# A nanobody against PreQ(1) synthase, mutation by mutation

The surface this nanobody covered on PreQ(1) synthase, an enzyme from Actinomycetota, was made of helices and neighbouring loops, with a small contribution from strands. Hydrophobic side chains lay there among histidines, an arginine and exposed backbone. Nothing was measured: all structures and effects on binding came from computation.

Target sequence: MEKANQEPVLGRPDSTPTTQIDTFSTEGPVESVHFRSSELTAVCPVTNQPDFYTIDISYSPESICIETKSLKLFLRTFEGVGIFAEHLAPRIANHLGEAVLVPVKVTLEQQIRGGIITTVTSVSNN

Starting nanobody: QVQLVESGGGLVQVGGSLRLSCVVSGSTSSRSILGWYRQAPGKRREMVADITPEGPALYAGSVKGRFTISRDNAKKTSYLQMNNVKPEDTGVYYCRLDDVGVYWGQGTQVTVSS

Residues are numbered sequentially along each chain, with no antibody numbering scheme. In the starting model, CDR1 met the target through R31, at target V43, N48 and G82, and through I33, which lay against target V81 and R91. In CDR2, D50 formed a salt bridge with that same arginine, while T52, P56, A57 and L58 covered target T19, T77, V81, R91 and H95. CDR3 placed D98 at target H87 and V100 at target V46.

Every mutation was in the nanobody. Each variant was built on and compared with the incumbent, the best design up to that point.

## 1. I33→P + D98→E

This pair was predicted to impair binding severely. I33 had rested on target V81 and R91, and D98 had hydrogen-bonded to target H87, but the variant could not be placed reliably. Proline constrains the backbone and glutamate pushes the carboxylate farther out; either could have been responsible.

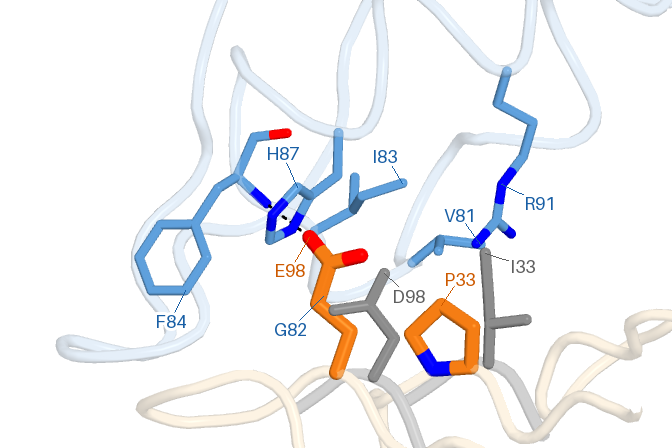
I33→P and D98→E near target V81, H87 and R91, with old side chains in gray, new ones in orange and target residues in blue. Throughout, dashed lines are the polar contacts of just the one model drawn; some don't hold up in repeat predictions, and the text doesn't count them.

## 2. A57→D

With A57→D, predicted affinity decreased sharply. A57 had made a hydrogen bond involving backbone with target T19, and no dependable pose emerged for the aspartate. A charged group may be hard to accommodate where the chains approach so closely.

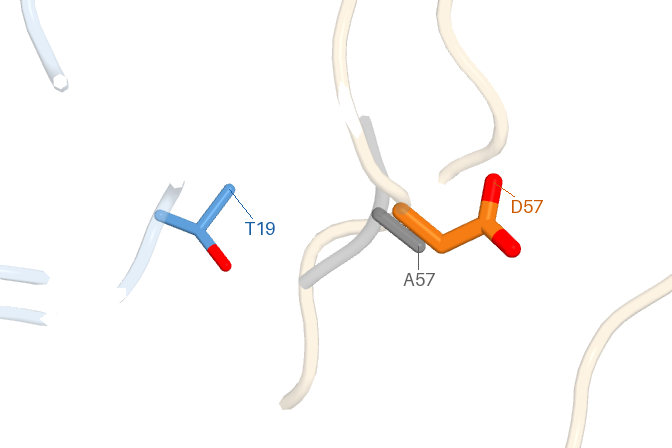
A57→D beside target T19.

## 3. R31→N + P56→F

Together these mutations were predicted to improve binding, and the variant became the incumbent. N31 gave up the arginine's contact with target V43 but kept the hydrogen bond to target N48 and the backbone-to-backbone bond with target G82. Where P56 had reached only target T77, F56 also covered target P17 and T18. An aromatic ring suits such proline and threonine surfaces, although the gain could not be assigned to either mutation alone.

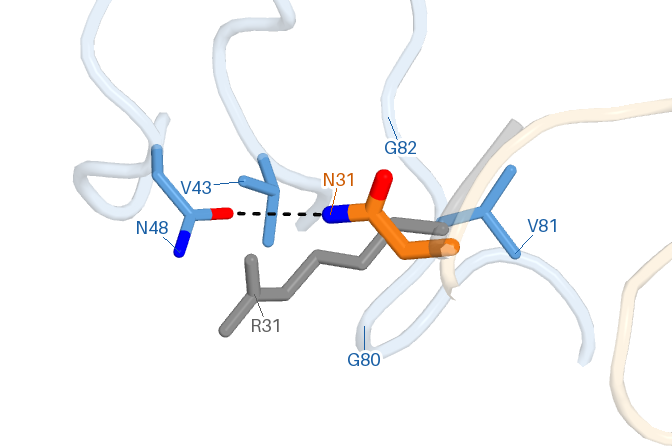
R31→N with target V43, N48, V81 and G82.

## 4. P53→T

P53→T brought a large decrease in predicted affinity. The proline had only grazed target V81, yet without it the nanobody had no convincing placement. So small a contact hardly accounts for that, and I suspect the proline helped shape CDR2.

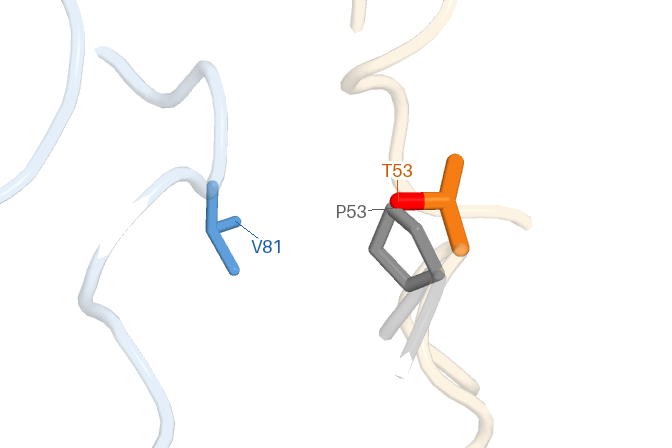
P53→T next to target V81.

## 5. G101→R

Predicted affinity increased greatly with G101→R, which was carried forward. Neither the glycine nor the arginine touched the target consistently, so the contacts offered no explanation. Replacing glycine may have restrained CDR3, or the added charge may have acted indirectly.

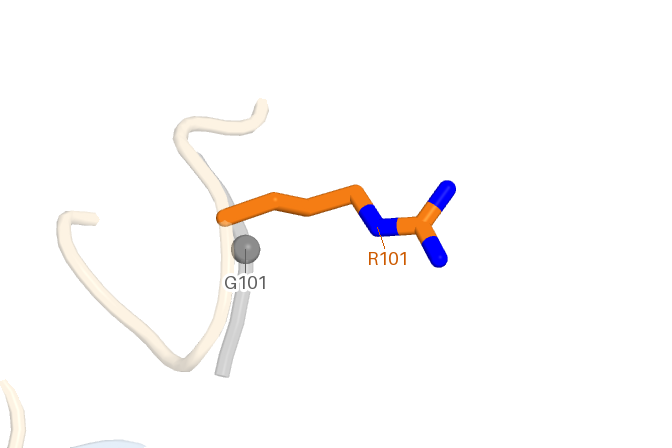
G101→R, with no target residue close enough to be drawn.

## 6. V102→T

V102→T was predicted to impair binding. Both residues merely brushed target H87, but in the variant nanobody D98 lost its hydrogen bond and packing with that histidine. Swapping a methyl for a hydroxyl seems to have unsettled a nearby part of CDR3.

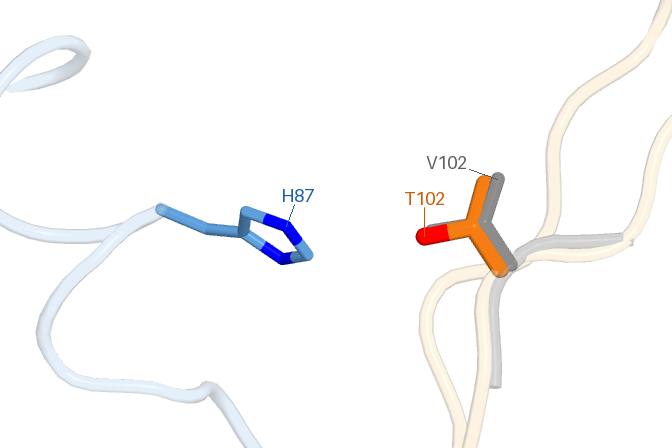
V102→T near target H87.

## 7. D99→I

For D99→I, the decrease in predicted affinity was large. Isoleucine, like aspartate, made only marginal contact with target P45 and F84, so the added hydrophobic surface found no new packing. The contacts left the loss unexplained; the aspartate may have supported the conformation of its own loop.

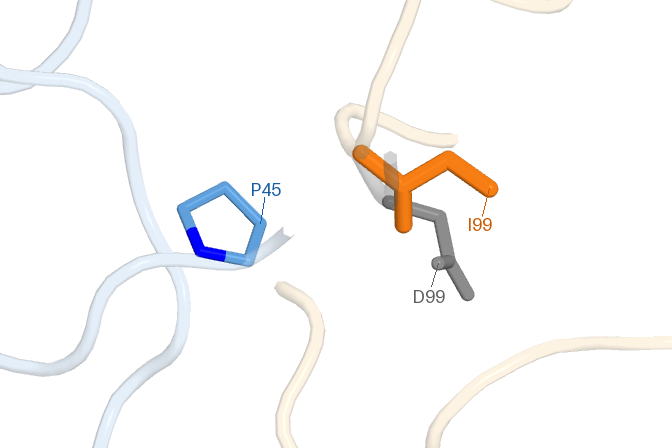
D99→I near target P45.

## 8. S32→D

S32→D was predicted to impair binding greatly. The serine had sat just within reach of target G82, and the variant's pose was uncertain. Position 32 follows the residue that bonds to the G82 backbone, and a larger side chain, here also charged, plausibly disturbed that approach.

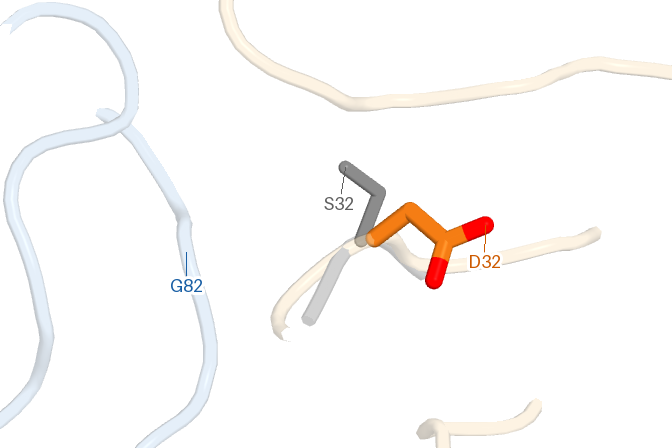
S32→D superposed on the incumbent's pose, near target G82.

## 9. T52→V + D99→T

Combining these two decreased predicted affinity steeply. V52 lay against target V81 as the threonine had, and T99 stayed at the fringe of target P45 and F84. Nanobody V100 gained packing with target P45 and V46, to no net benefit. The contacts did not reveal the cause, though each mutation removed a polar or charged group.

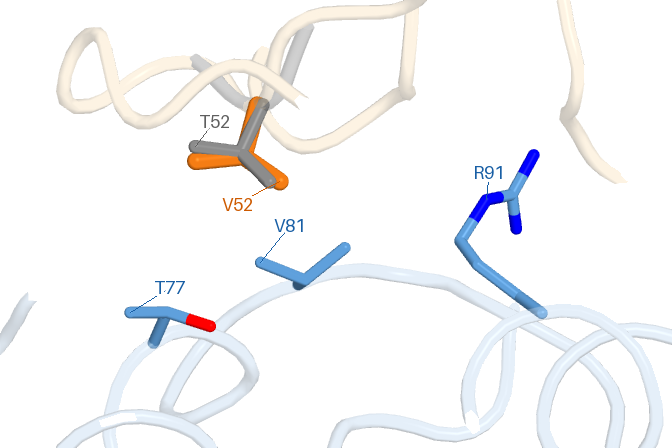
T52→V with target T77, V81 and R91.

## 10. D50→F + F56→Y

Binding was predicted to be heavily impaired by this pair. D50 had been salt-bridged to target R91 and F56 had lain on target P17 and T77, but no credible complex was obtained for the variant. Replacing the arginine's acidic partner with a bulky ring is the likelier culprit, though the added tyrosine hydroxyl was not tested separately.

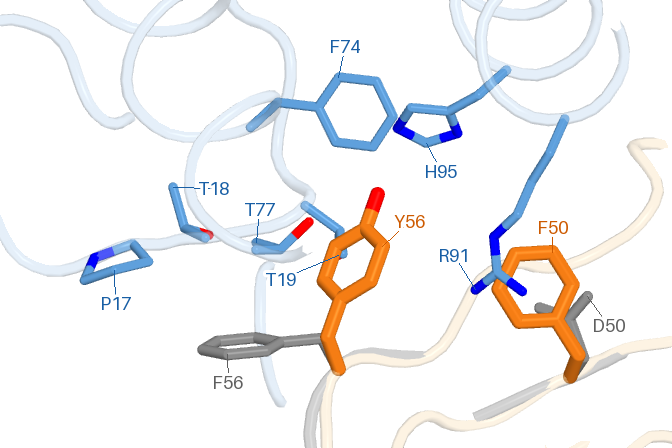
D50→F and F56→Y superposed on the incumbent's pose, with target P17, T18, T77 and R91.

## 11. T52→V

On its own, T52→V produced a large decrease in predicted affinity, enough to account for variant 9 without invoking position 99. Packing against target V81 persisted, and nanobody I33 gained contact with target I83, but D98 lost its hold on target H87. Since valine and threonine have nearly the same shape, the hydroxyl probably mattered, perhaps in organizing CDR2.

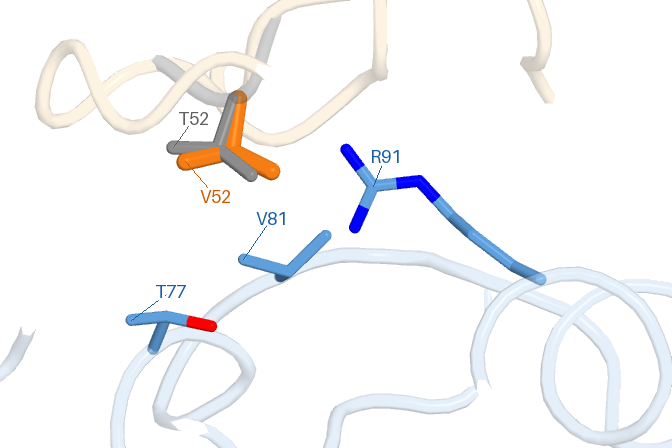
T52→V alone, with target T77, V81 and R91.

## 12. D98→Y

D98→Y was predicted to impair binding by a wide margin. The tyrosine kept both packing and a hydrogen bond with target H87, and added contact with target I83 and a hydrogen bond to the backbone of target F84. However, the pose shifted, and nanobody L58 came away from target F74. The ring apparently made its new contacts at the expense of the overall fit, and it also removed a negative charge.

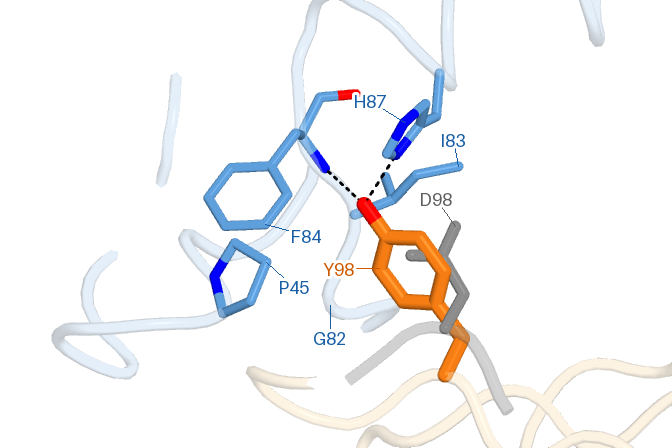
D98→Y with target I83, F84 and H87.

## 13. D98→N

Predicted affinity decreased drastically with D98→N. The aspartate had bonded to target H87, whereas the amide version yielded no trustworthy pose. Asparagine is about the same size, which suggests that the carboxylate itself was needed near target H87 and the positive charge of target R91.

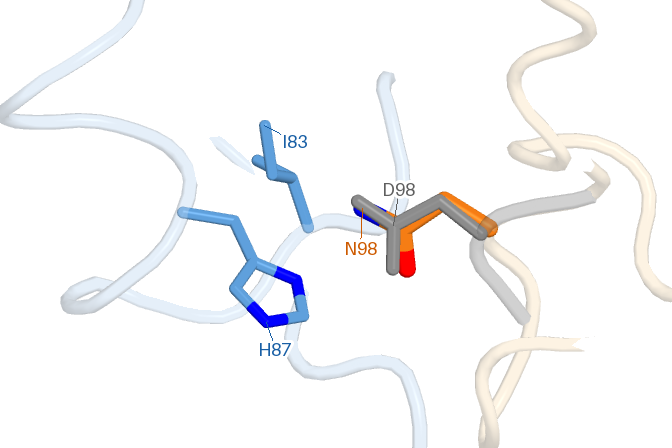
D98→N superposed on the incumbent's pose, with target I83 and H87.

## 14. S32→F + L58→F

These two phenylalanines were predicted to impair binding strongly. F32 lost the serine's light contact with target G82. F58 kept the leucine's contacts with target T19, F74 and H95, and exchanged target R91 for F78.

Elsewhere, nanobody P53 gained packing on target V81 and F56 on target T19, but A57 lost its hydrogen bond to T19. D98 left target H87 and paired with target R91 instead. The added bulk seems to have traded polar anchors for packing, though neither mutation could be singled out.

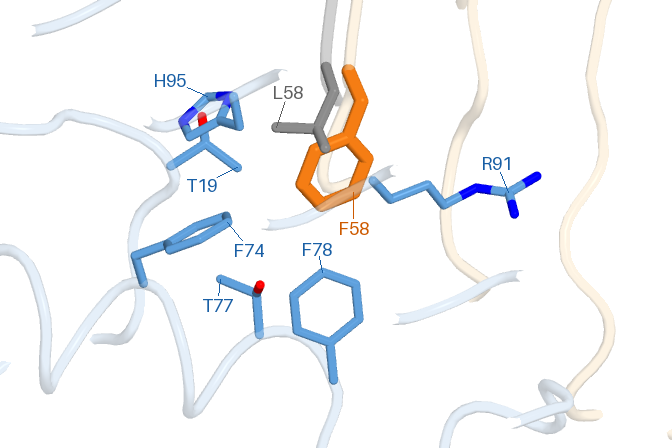
L58→F among target T19, F74, F78, R91 and H95.

## 15. L58→Q + R96→K

A large decrease in predicted affinity followed from this pair. L58 had nestled among target T19, F74, R91 and H95, while R96 had only skimmed target H87. The variant could not be positioned with confidence. A polar amide seems ill-suited to the leucine's site, but the lysine may have contributed too.

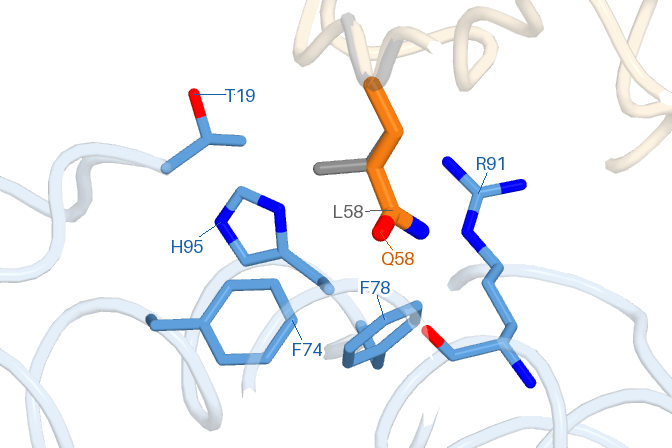
L58→Q superposed on the incumbent's pose, with target T19, F74, F78, R91 and H95.

## 16. I33→F

I33→F was predicted to impair binding profoundly. Isoleucine had fitted against target V81 and R91, and with phenylalanine the model settled on no reliable arrangement. A broad, rigid ring was probably the wrong shape for that space.

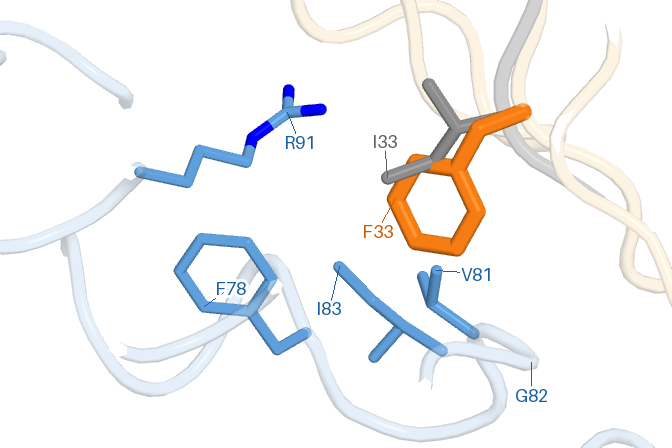
I33→F superposed on the incumbent's pose, with target F78, V81, I83 and R91.

## 17. I33→M

I33→M increased predicted affinity and gave a new incumbent. Methionine kept the contacts with target V81 and R91, and its neighbours adjusted. Nanobody P53 now packed against target V81, while L58 lost contact with target R91. D98 gave up packing on target H87 but kept the hydrogen bond and added a salt bridge to R91.

That arginine also came close to nanobody R96, a potentially repulsive pairing. On balance, the flexible, unbranched methionine may have let the interface settle in a way that isoleucine and phenylalanine could not.

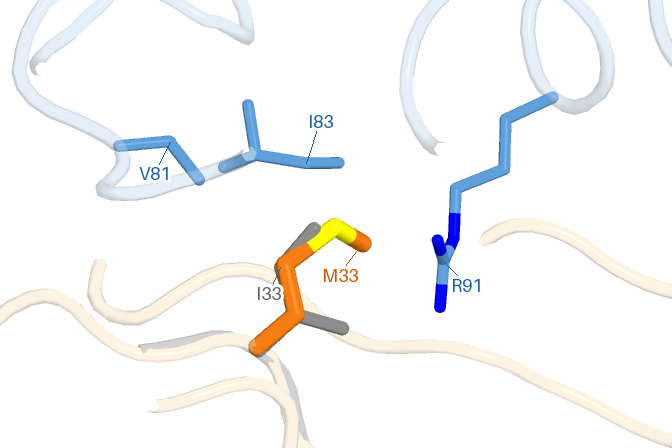
I33→M with target V81, I83 and R91.

## 18. F56→V + D98→S

This combination decreased predicted affinity markedly. F56 had covered target P17, T18 and T77, and D98 had linked target H87 and R91; the variant had no well-defined pose. Losing the carboxylate was consistent with the other results at position 98, but the smaller side chain at 56 may also have cost packing.

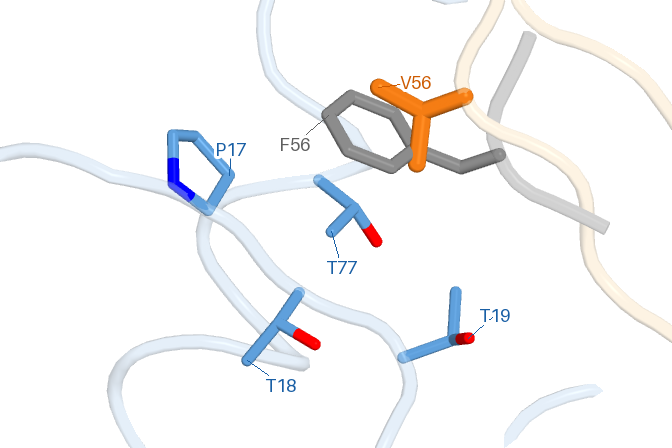
F56→V with target P17, T18, T19 and T77.

## 19. V100→T

V100→T left predicted affinity essentially unchanged, and the incumbent was retained. Both side chains made only glancing contact with target P45, V46 and F84. This position was probably peripheral enough to accept a hydroxyl in place of a methyl.

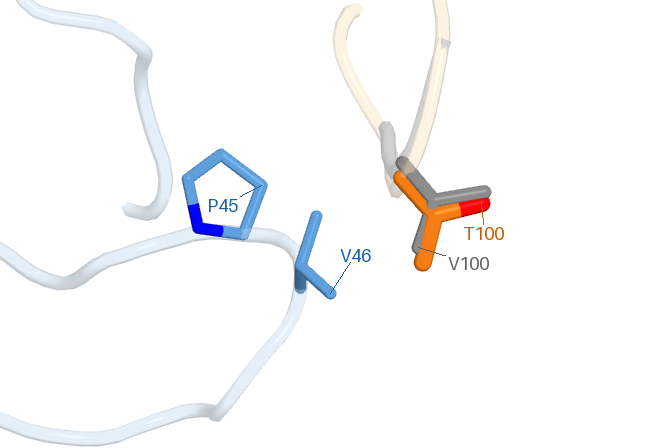
V100→T near target P45 and V46.

## The resulting design

The best design was variant 17, carrying R31→N + I33→M + P56→F + G101→R. Its interface was modelled with confidence, and its predicted affinity was far higher than that of the starting nanobody.

Final nanobody: QVQLVESGGGLVQVGGSLRLSCVVSGSTSSNSMLGWYRQAPGKRREMVADITPEGFALYAGSVKGRFTISRDNAKKTSYLQMNNVKPEDTGVYYCRLDDVRVYWGQGTQVTVSS

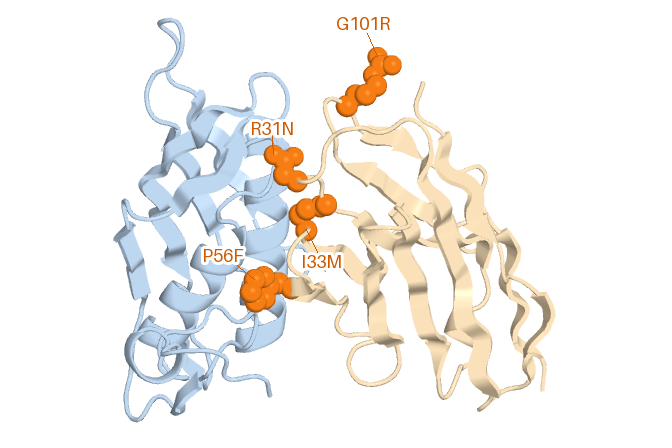
The whole final complex, with the target in pale blue, the nanobody in pale orange and the side chains that differ from the start as orange spheres.

## What this target wants from a binder

The predictions favored short acidic side chains facing target H87 and R91. Nanobody D50 and D98 both paired with the arginine, and D98 also hydrogen-bonded to the histidine. Every variant that replaced either aspartate was predicted to bind much more weakly, although only position 98 was tested alone.

Around that polar centre, they favored hydrophobic side chains of the right shape. Flexible methionine at 33 suited target V81 and R91, with T52 and P53 also resting on V81. Leucine at 58 fitted among target T19, F74, F78 and H95, and phenylalanine at 56 spread over target P17, T18 and T77. Hydrogen bonds from N31 to target N48 and G82, and from A57 to target T19, completed the interface. The benefit of N31 and F56 was seen only as a pair.

Residues with little direct contact also counted. The models preferred arginine to glycine at 101, for unclear reasons, and favored keeping S32, P53, D99 and V102, while position 100 tolerated threonine. They argued against aromatic bulk at 33 or 98, acidic side chains at 32 or 57, and removing the hydroxyl at 52. Extra contacts were no assurance of better predicted binding, particularly when the pose shifted or the hydrogen bond to target H87 was lost.